Interviewer: The target is a FIST domain-containing protein from Halobacteria.

Target sequence: MSADKRAEFLAGERTDDVALFLADSFVSNESIADYGESVPGGTLLIVSGDTGRSVFQKATGMEAMGFAKQAMGTEGDIAADLSAADCPEGDHDVEFIFAFAEEQNEEVGGLYGEGDVIHAYAYCACGTAFSHKWVAGER

Starting binder: LPPSPEIAHFIRFLRFSHKRAGLSPEELVDMVMKYLTEEEQREAVRALEEVGNYGFSDGFRRDFVRRIKRRMQ

Folding the sequences together gives this model.
Amino acid sequence: MSADKRAEFLAGERTDDVALFLADSFVSNESIADYGESVPGGTLLIVSGDTGRSVFQKATGMEAMGFAKQAMGTEGDIAADLSAADCPEGDHDVEFIFAFAEEQNEEVGGLYGEGDVIHAYAYCACGTAFSHKWVAGER
Amino acid sequence: LPPSPEIAHFIRFLRFSHKRAGLSPEELVDMVMKYLTEEEQREAVRALEEVGNYGFSDGFRRDFVRRIKRRMQ
Repeated sequence: MSADKRAEFLAGERTDDVALFLADSFVSNESIADYGESVPGGTLLIVSGDTGRSVFQKATGMEAMGFAKQAMGTEGDIAADLSAADCPEGDHDVEFIFAFAEEQNEEVGGLYGEGDVIHAYAYCACGTAFSHKWVAGER
Repeated sequence: LPPSPEIAHFIRFLRFSHKRAGLSPEELVDMVMKYLTEEEQREAVRALEEVGNYGFSDGFRRDFVRRIKRRMQ
């Protein structure tokens, strides 16, 4: 069930949802683990945008928008399956990822004219935040 | 004159927050004032007035800009 949601999200088919990766240290509640998909090192959840904003703040202590603003200033490499990332500052573990899909917008052009765009934001154990975006389904 | 990539990106996240996460105009303005510097606020206002609608309706966009400007006083 959750594996179907992840594939649908990554294909751009769930633009009302967000994706959250939470490392094991941020998943202290058994119900979070039950509603998400277990992946190496953590849990991946696909939930509505409103729910995702709430869960993210409870799990991490950060507002999603504040985190995204912090991450926007630095580009990095976030795995297409949203379960890992390469910290630009070194070989460090990712603690959490927040992602949303922006529906295709031909008025803007570029990537946004080619399909839905996945915006992903990652936070490293070293405190570095970074971002990565791509056209859904092209990775 | 388009805004910096970071400000364009932030405006897109505001749009997502409004449409998909249910944030009200007041909540969005609160986020602008909280997370953007004064210079970035001016840049965002210019972008919304002069560069594009970023997926907002014209009515919402004008009201949103008006609210930001009032808070910048």

All structures and binding outcomes here are computed, not measured.

The first step is Glu6→Gly/Phe13→Tyr. Binder Glu6 forms a salt bridge with target Lys69, while Phe13 sits among the target's Met65, Met72, Phe98 and Phe100. Does this variant bind worse than the start?

Designer: Yes, it is predicted to be far worse, so the start stays. No reliable binding position emerges, leaving no contacts to interpret. Glycine may loosen the first helix, or tyrosine's hydroxyl may suit that hydrophobic patch poorly.

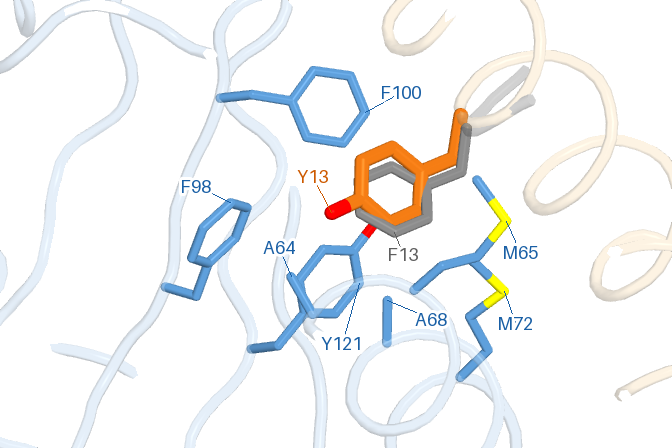
Phe13→Tyr, with the old side chain gray, the new one orange, and target residues including Met65, Met72 and Phe100 blue. Only one of the repeated predictions is pictured each time, with dashes for its possible hydrogen bonds; some don't hold up in repeat predictions, and the text doesn't count them.

Interviewer: Binder His9 touches target Met72 and hydrogen-bonds to His119 and Tyr121. Does His9→Asp tend to improve or spoil binding?

Designer: It improves predicted binding and becomes the running best. Aspartate gives up those hydrogen bonds, keeps Met72 and forms a salt bridge with target Lys133. That charge pairing probably outweighs the loss.

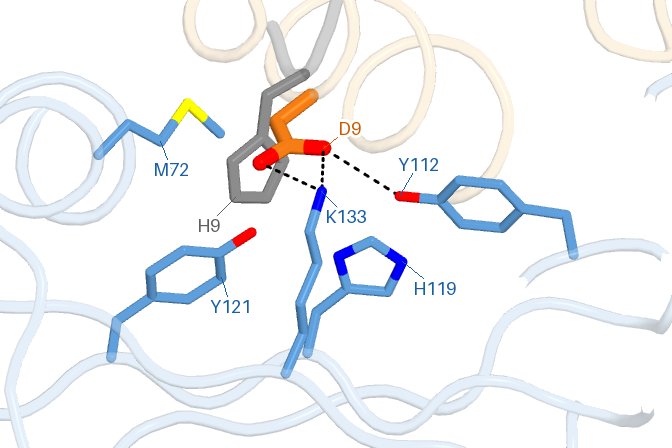
His9→Asp beside target Met72, His119, Tyr121 and Lys133.

Interviewer: Binder Phe16 rests against target Val18 and Phe100, and Leu23, in a binder loop, against target Arg53. Is Phe16→Tyr/Leu23→Asp a weaker or stronger partner?

Designer: Weaker, by prediction, so it is dropped. Tyr16 adds a hydrogen bond to the target's Gly49 backbone and Asp23 pairs with Arg53, but binder Lys19 loses its bridge to target Glu103. Burying new polar groups may cost more than their bonds repay.

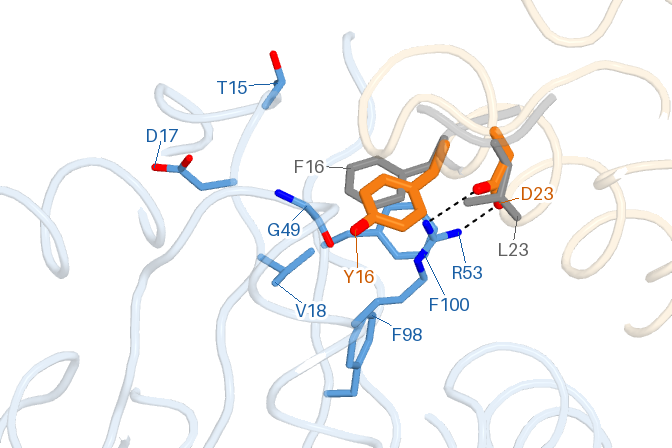
Phe16→Tyr/Leu23→Asp with target Val18, Gly49, Arg53 and Phe100.

Interviewer: Binder Phe13 fills the hydrophobic patch, and loop residue Leu36 leans on target Lys69. Is Phe13→Leu/Leu36→Asn likely to make the binder stickier?

Designer: No, predicted binding is about the same, and neither mutation is kept. Leu13 reaches less of the patch but retains target Met65, Met72 and Phe100, while Asn36 hydrogen-bonds to Lys69. Position 13 apparently can do without a ring.

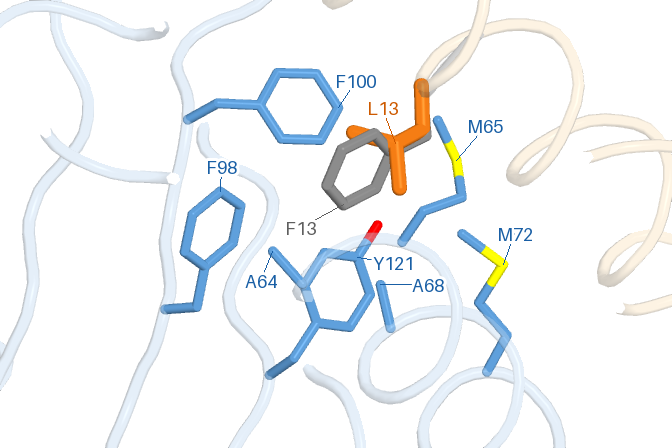
Phe13→Leu among target Met65, Met72, Phe98 and Phe100.

Interviewer: Binder Arg15 pairs with target Glu103, and its neighbour Phe16 touches target Val18 and Phe100. Is the binder improved by Arg15→His/Phe16→Leu?

Designer: It appears not; modelled binding worsens, and the running best stands. His15 makes no lasting contact, and Leu16 keeps only Phe100. Either the lost salt bridge or the reduced packing could be responsible.

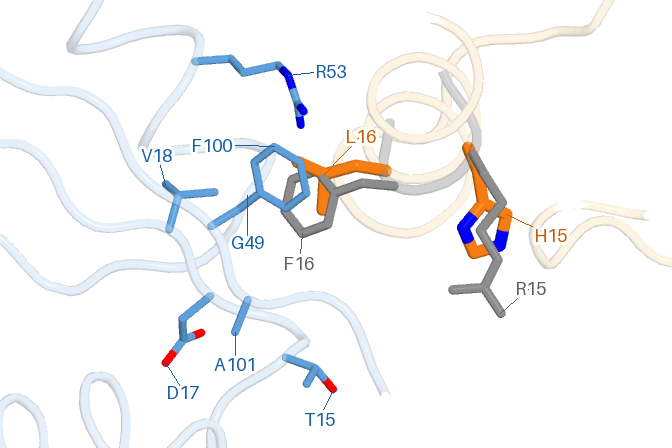
Arg15→His/Phe16→Leu near target Val18, Gly49 and Phe100.

Interviewer: Binder Glu6 meets target Lys69 and Met72, and binder Leu14 touches target Met65. Is binding better after Glu6→Met/Leu14→Tyr, or not?

Designer: It is computed to be worse, so both are discarded. The new side chains keep those neighbours, but methionine cannot form the Lys69 salt bridge. Binder Lys19 and Arg20 also lose their bridges to target Glu103, so poorer charge pairing is a plausible cause.

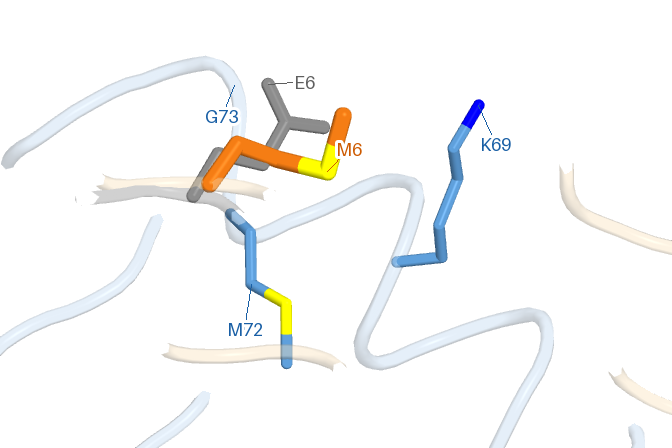
Glu6→Met beside target Lys69, Met72 and Gly73.

Interviewer: Binder Arg12 lies against target Glu102 and Tyr112, and binder Leu36 against target Lys69. Is Arg12→Val/Leu36→Phe worse at binding than the running best?

Designer: Yes, far worse in the prediction, and it is dropped. Both positions keep those partners, and Val12 adds target Val108, so the contacts hardly explain the size of the fall. Valine's poor fit in helices may contribute.

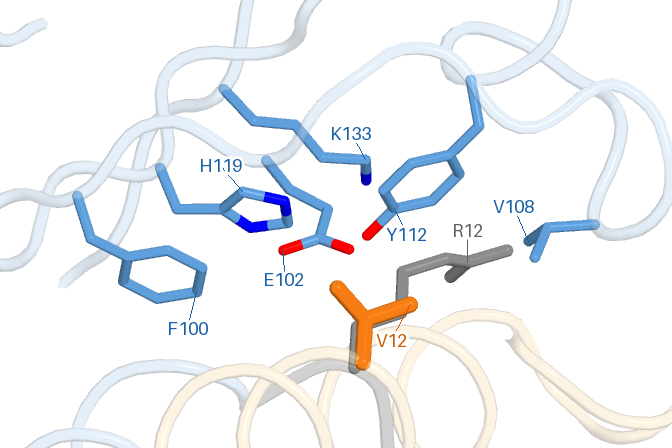
Arg12→Val with target Glu102, Val108 and Tyr112.

Interviewer: Binder Pro5 has no stable target contact, while Phe13 occupies the hydrophobic patch. Does Pro5→Glu/Phe13→Leu improve or spoil binding?

Designer: It is predicted to improve it, and both mutations join Asp9 in the running best. Glu5 forms a salt bridge with target Lys133, and Leu13 holds target Met65, Met72 and Phe100. The added bridge is a likely reason, though Glu5 never appears as a lone mutation.

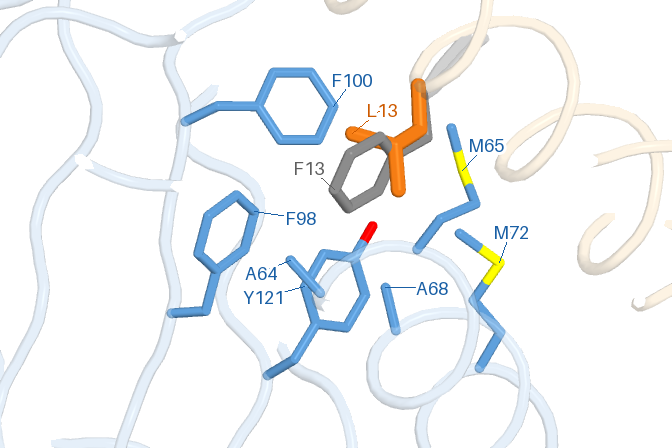
Phe13→Leu with target Met65, Ala68, Met72 and Phe100.

Interviewer: Binder Phe10 covers target Met65, Lys69 and Met72, and binder Phe16 covers target Val18 and Phe100. Is Phe10→Gln/Phe16→Met a weaker or stronger partner?

Designer: Much weaker, as modelled, so neither stays. Gln10 keeps its neighbours but is polar, Met16 loses Val18, and binder Glu6 loses its Lys69 bridge. Removing both rings probably weakens hydrophobic packing.

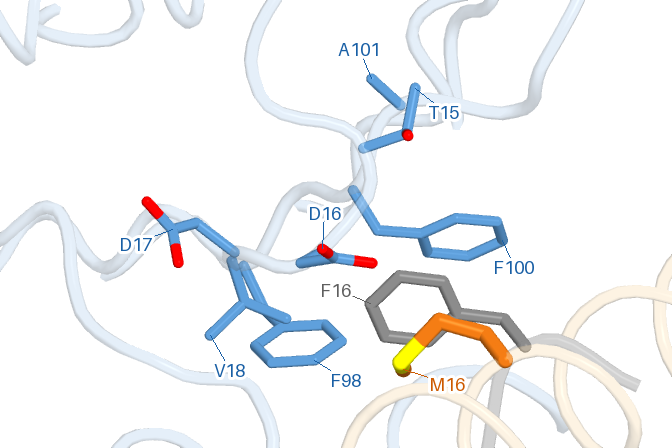
Phe16→Met near target Val18, Phe98 and Phe100.

Interviewer: Binder Arg20 bridges target Asp16 and Glu103, and binder Leu23 touches target Arg53. Is Arg20→Thr/Leu23→Glu likely to make it stickier?

Designer: No, expected binding is about unchanged, and the running best stays. Thr20 touches target Asp16 and Gly49 without the old bridges, while Glu23 gains one to Arg53. The gains and losses may cancel.

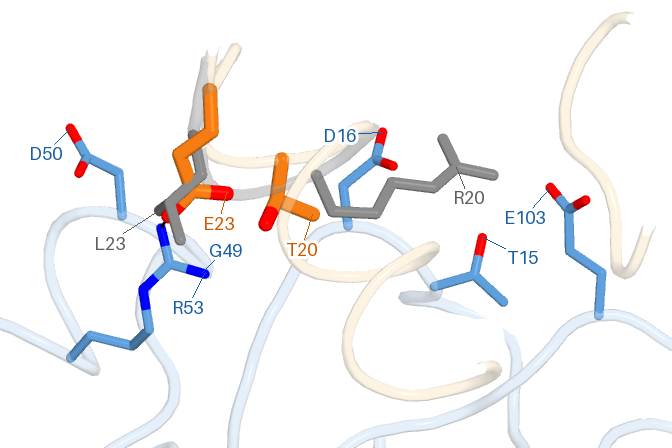
Arg20→Thr/Leu23→Glu with target Asp16, Gly49, Arg53 and Glu103.

Interviewer: Binder Phe10 lies across target Met65, Lys69 and Met72. Is the binder improved by Phe10→Tyr alone?

Designer: It appears not; the prediction hardly changes, so phenylalanine stays. Tyrosine touches the same residues, suggesting that the ring does the work and the hydroxyl is merely tolerated.

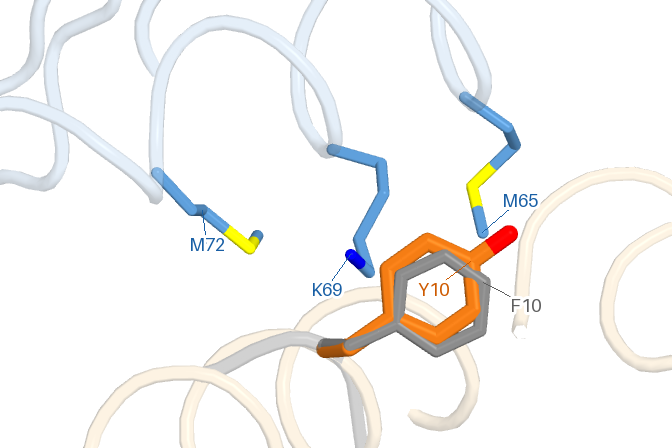
Phe10→Tyr against target Met65, Lys69 and Met72.

Interviewer: Binder Arg12 now bridges target Glu102 and hydrogen-bonds to Tyr112, while binder Arg20 pairs with target Asp16 and Glu103. Is binding better after Arg12→Met/Arg20→Tyr, or not?

Designer: Not better; it is predicted to be comparable, and neither is kept. Met12 nestles against target Glu102, Asn105, Val108 and Tyr112. Tyr20 hydrogen-bonds to Glu103 and, backbone to backbone, to target Asp50. These contacts may compensate for the lost salt bridges.

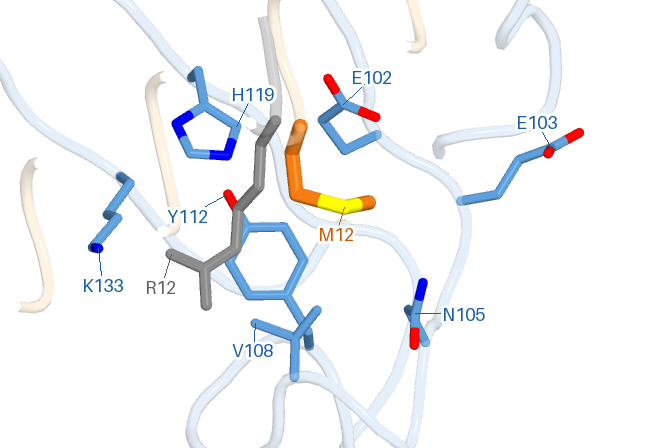
Arg12→Met among target Glu102, Asn105, Val108 and Tyr112.

Interviewer: Arg12→His/Arg20→Met replaces the same arginines, with their bridges to target Glu102, Asp16 and Glu103. Is it worse than the running best?

Designer: Yes, predicted binding is worse, so it is dropped. His12 hydrogen-bonds to Glu102, but Met20 only rests on Asp16, and binder Arg15 loses its Glu103 bridge. The lost charge pairs seem less well compensated here.

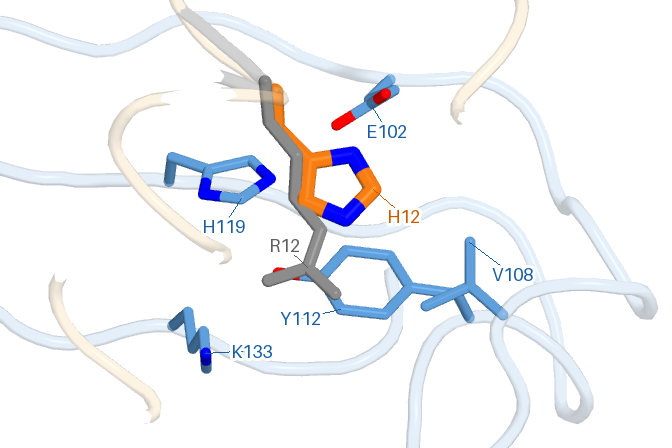
Arg12→His beside target Glu102, Val108, Tyr112 and His119.

Interviewer: Binder Arg20 pairs with target Asp16 and Glu103, and Met31, on the binder's second helix, touches target Glu63 and Met65. Does Arg20→Lys/Met31→Arg tend to improve or spoil binding?

Designer: It improves computed binding, and both enter the running best. Lys20 preserves the bridges. Arg31 keeps methionine's contacts and takes over the Glu63 salt bridge from binder Lys34, despite lying near the target's positive Arg53. That blend of packing and charge may help, but neither mutation can be credited alone.

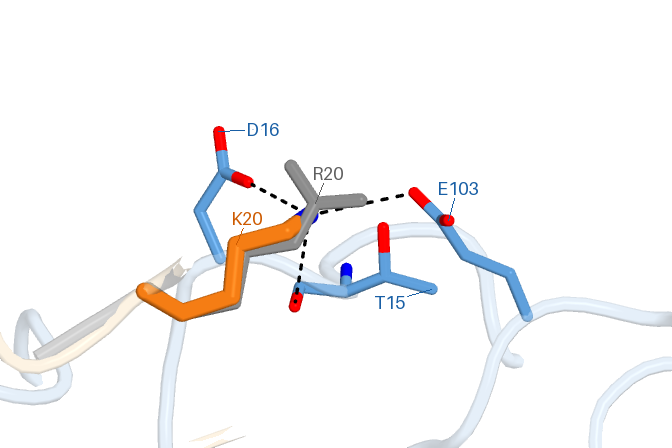
Arg20→Lys with target Thr15, Asp16 and Glu103.

Interviewer: Binder Phe10 touches target Met65, Lys69 and Met72, and Glu40, on the binder's third helix, bridges Lys69. Is Phe10→Tyr/Glu40→His a weaker or stronger partner?

Designer: Weaker, the prediction suggests, so it is set aside. Tyr10 keeps its contacts, but His40 only grazes Lys69. Since Phe10→Tyr alone is about neutral in an earlier step, the lost salt bridge is the likelier cause.

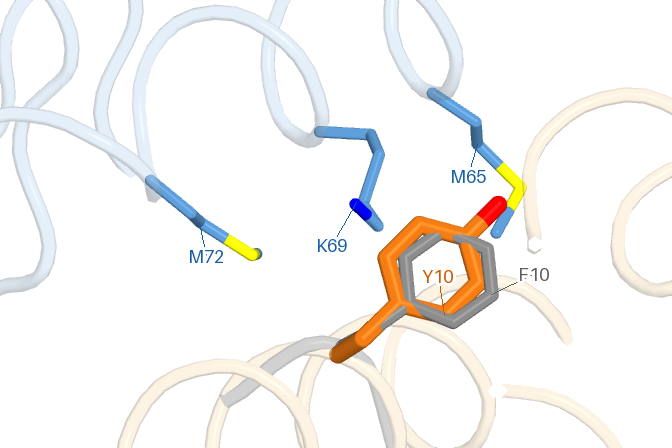
Phe10→Tyr beside target Met65, Lys69 and Met72.

Interviewer: Binder Asp9 meets target Met72 and Lys133, and binder Arg12 holds target Glu102 and Tyr112. Is Asp9→Asn/Arg12→Gln likely to make it stickier?

Designer: No, it is predicted to be far less sticky, and is dropped. Asn9 hydrogen-bonds to Tyr112 and Gln12 to Glu102, but the salt bridges at both positions vanish. The binder shifts, and its Glu6 loses target Lys69. These charges probably help hold the first helix in place.

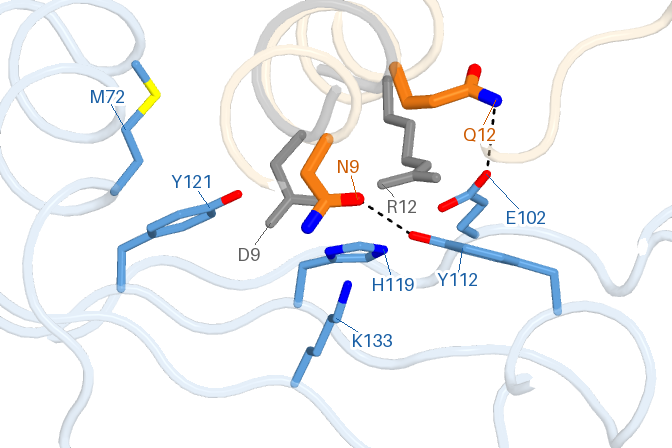
Asp9→Asn/Arg12→Gln with target Glu102, Tyr112, His119 and Lys133.

Interviewer: Binder Glu6 and Arg12 pair with target Lys69 and Glu102, respectively. Is the binder improved by Glu6→Asn/Arg12→Glu?

Designer: It appears not; modelled binding worsens, and the running best holds. Asn6 touches only target Met72, and Glu12 places a negative charge beside Glu102. Lost attraction and added repulsion may both matter.

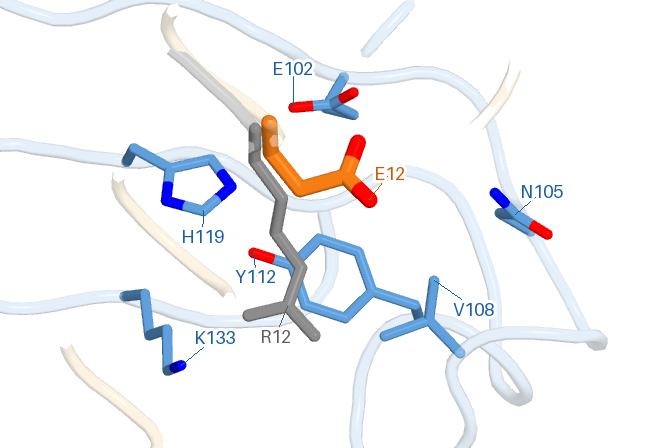
Arg12→Glu near target Glu102, Tyr112 and Lys133.

Interviewer: Binder Lys20 bridges target Asp16 and Glu103, and binder Leu36 rests on target Lys69. Is binding better after Lys20→Arg/Leu36→His, or not?

Designer: It is predicted to be worse, so neither is kept. Arg20 retains the bridges and His36 hydrogen-bonds to Lys69, but binder Arg31 and Tyr35 lose packing against target Glu63. That loosening may matter; contacts at the mutated positions offer no clear explanation.

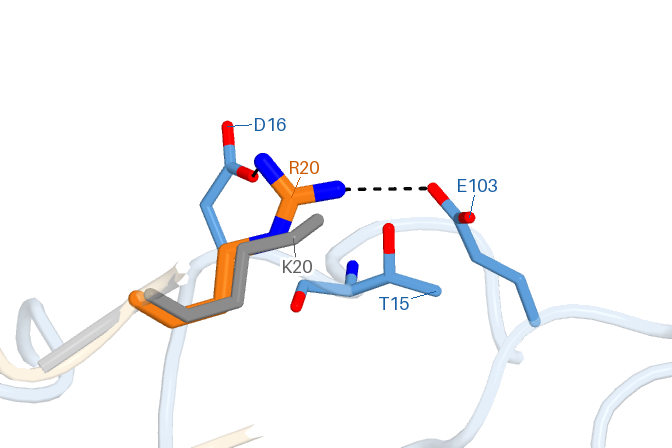
Lys20→Arg beside target Thr15, Asp16 and Glu103.

Interviewer: Which design is best overall?

Designer: The one carrying Pro5→Glu/His9→Asp/Phe13→Leu/Arg20→Lys/Met31→Arg. It is predicted to bind far better than the start, with a confidently modelled interface.

Final binder: LPPSEEIADFIRLLRFSHKKAGLSPEELVDRVMKYLTEEEQREAVRALEEVGNYGFSDGFRRDFVRRIKRRMQ

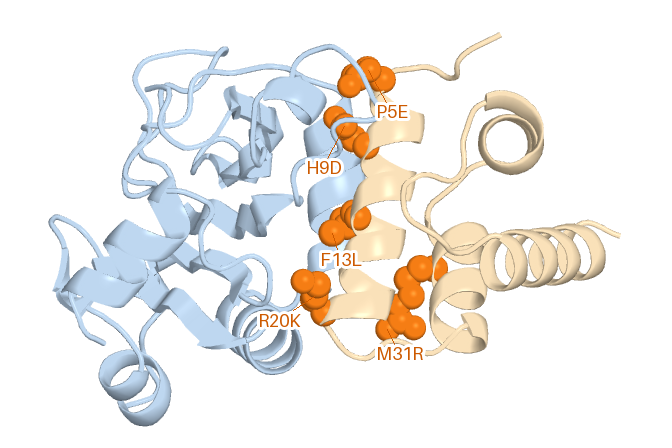
The final complex, with the target pale blue, the binder pale orange and side chains that differ from the start as orange spheres.

Interviewer: What does this target want from a binder?

Designer: The predictions favor a hydrophobic centre ringed by matched charges, mostly on the binder's first helix. The centre takes phenylalanine or tyrosine at binder position 10, leucine or phenylalanine at 13, and phenylalanine at 16, together covering target Val18, Met65, Met72 and Phe100.

Around it, they favor acidic residues at binder positions 5 and 9 for target Lys133, and at 6 and 40 for target Lys69. Binder Arg12, Lys20 and Arg31 face the target's acidic Glu102, Asp16 with Glu103, and Glu63, respectively. Positions 12 and 20 can tolerate losing their charge, apparently when other contacts compensate.

They disfavor variants that replace binder Phe16, neutralize positions 6, 9 or 40, or put valine, histidine, glutamine or glutamate at 12. Those warnings come from paired mutations, so each position's share is uncertain.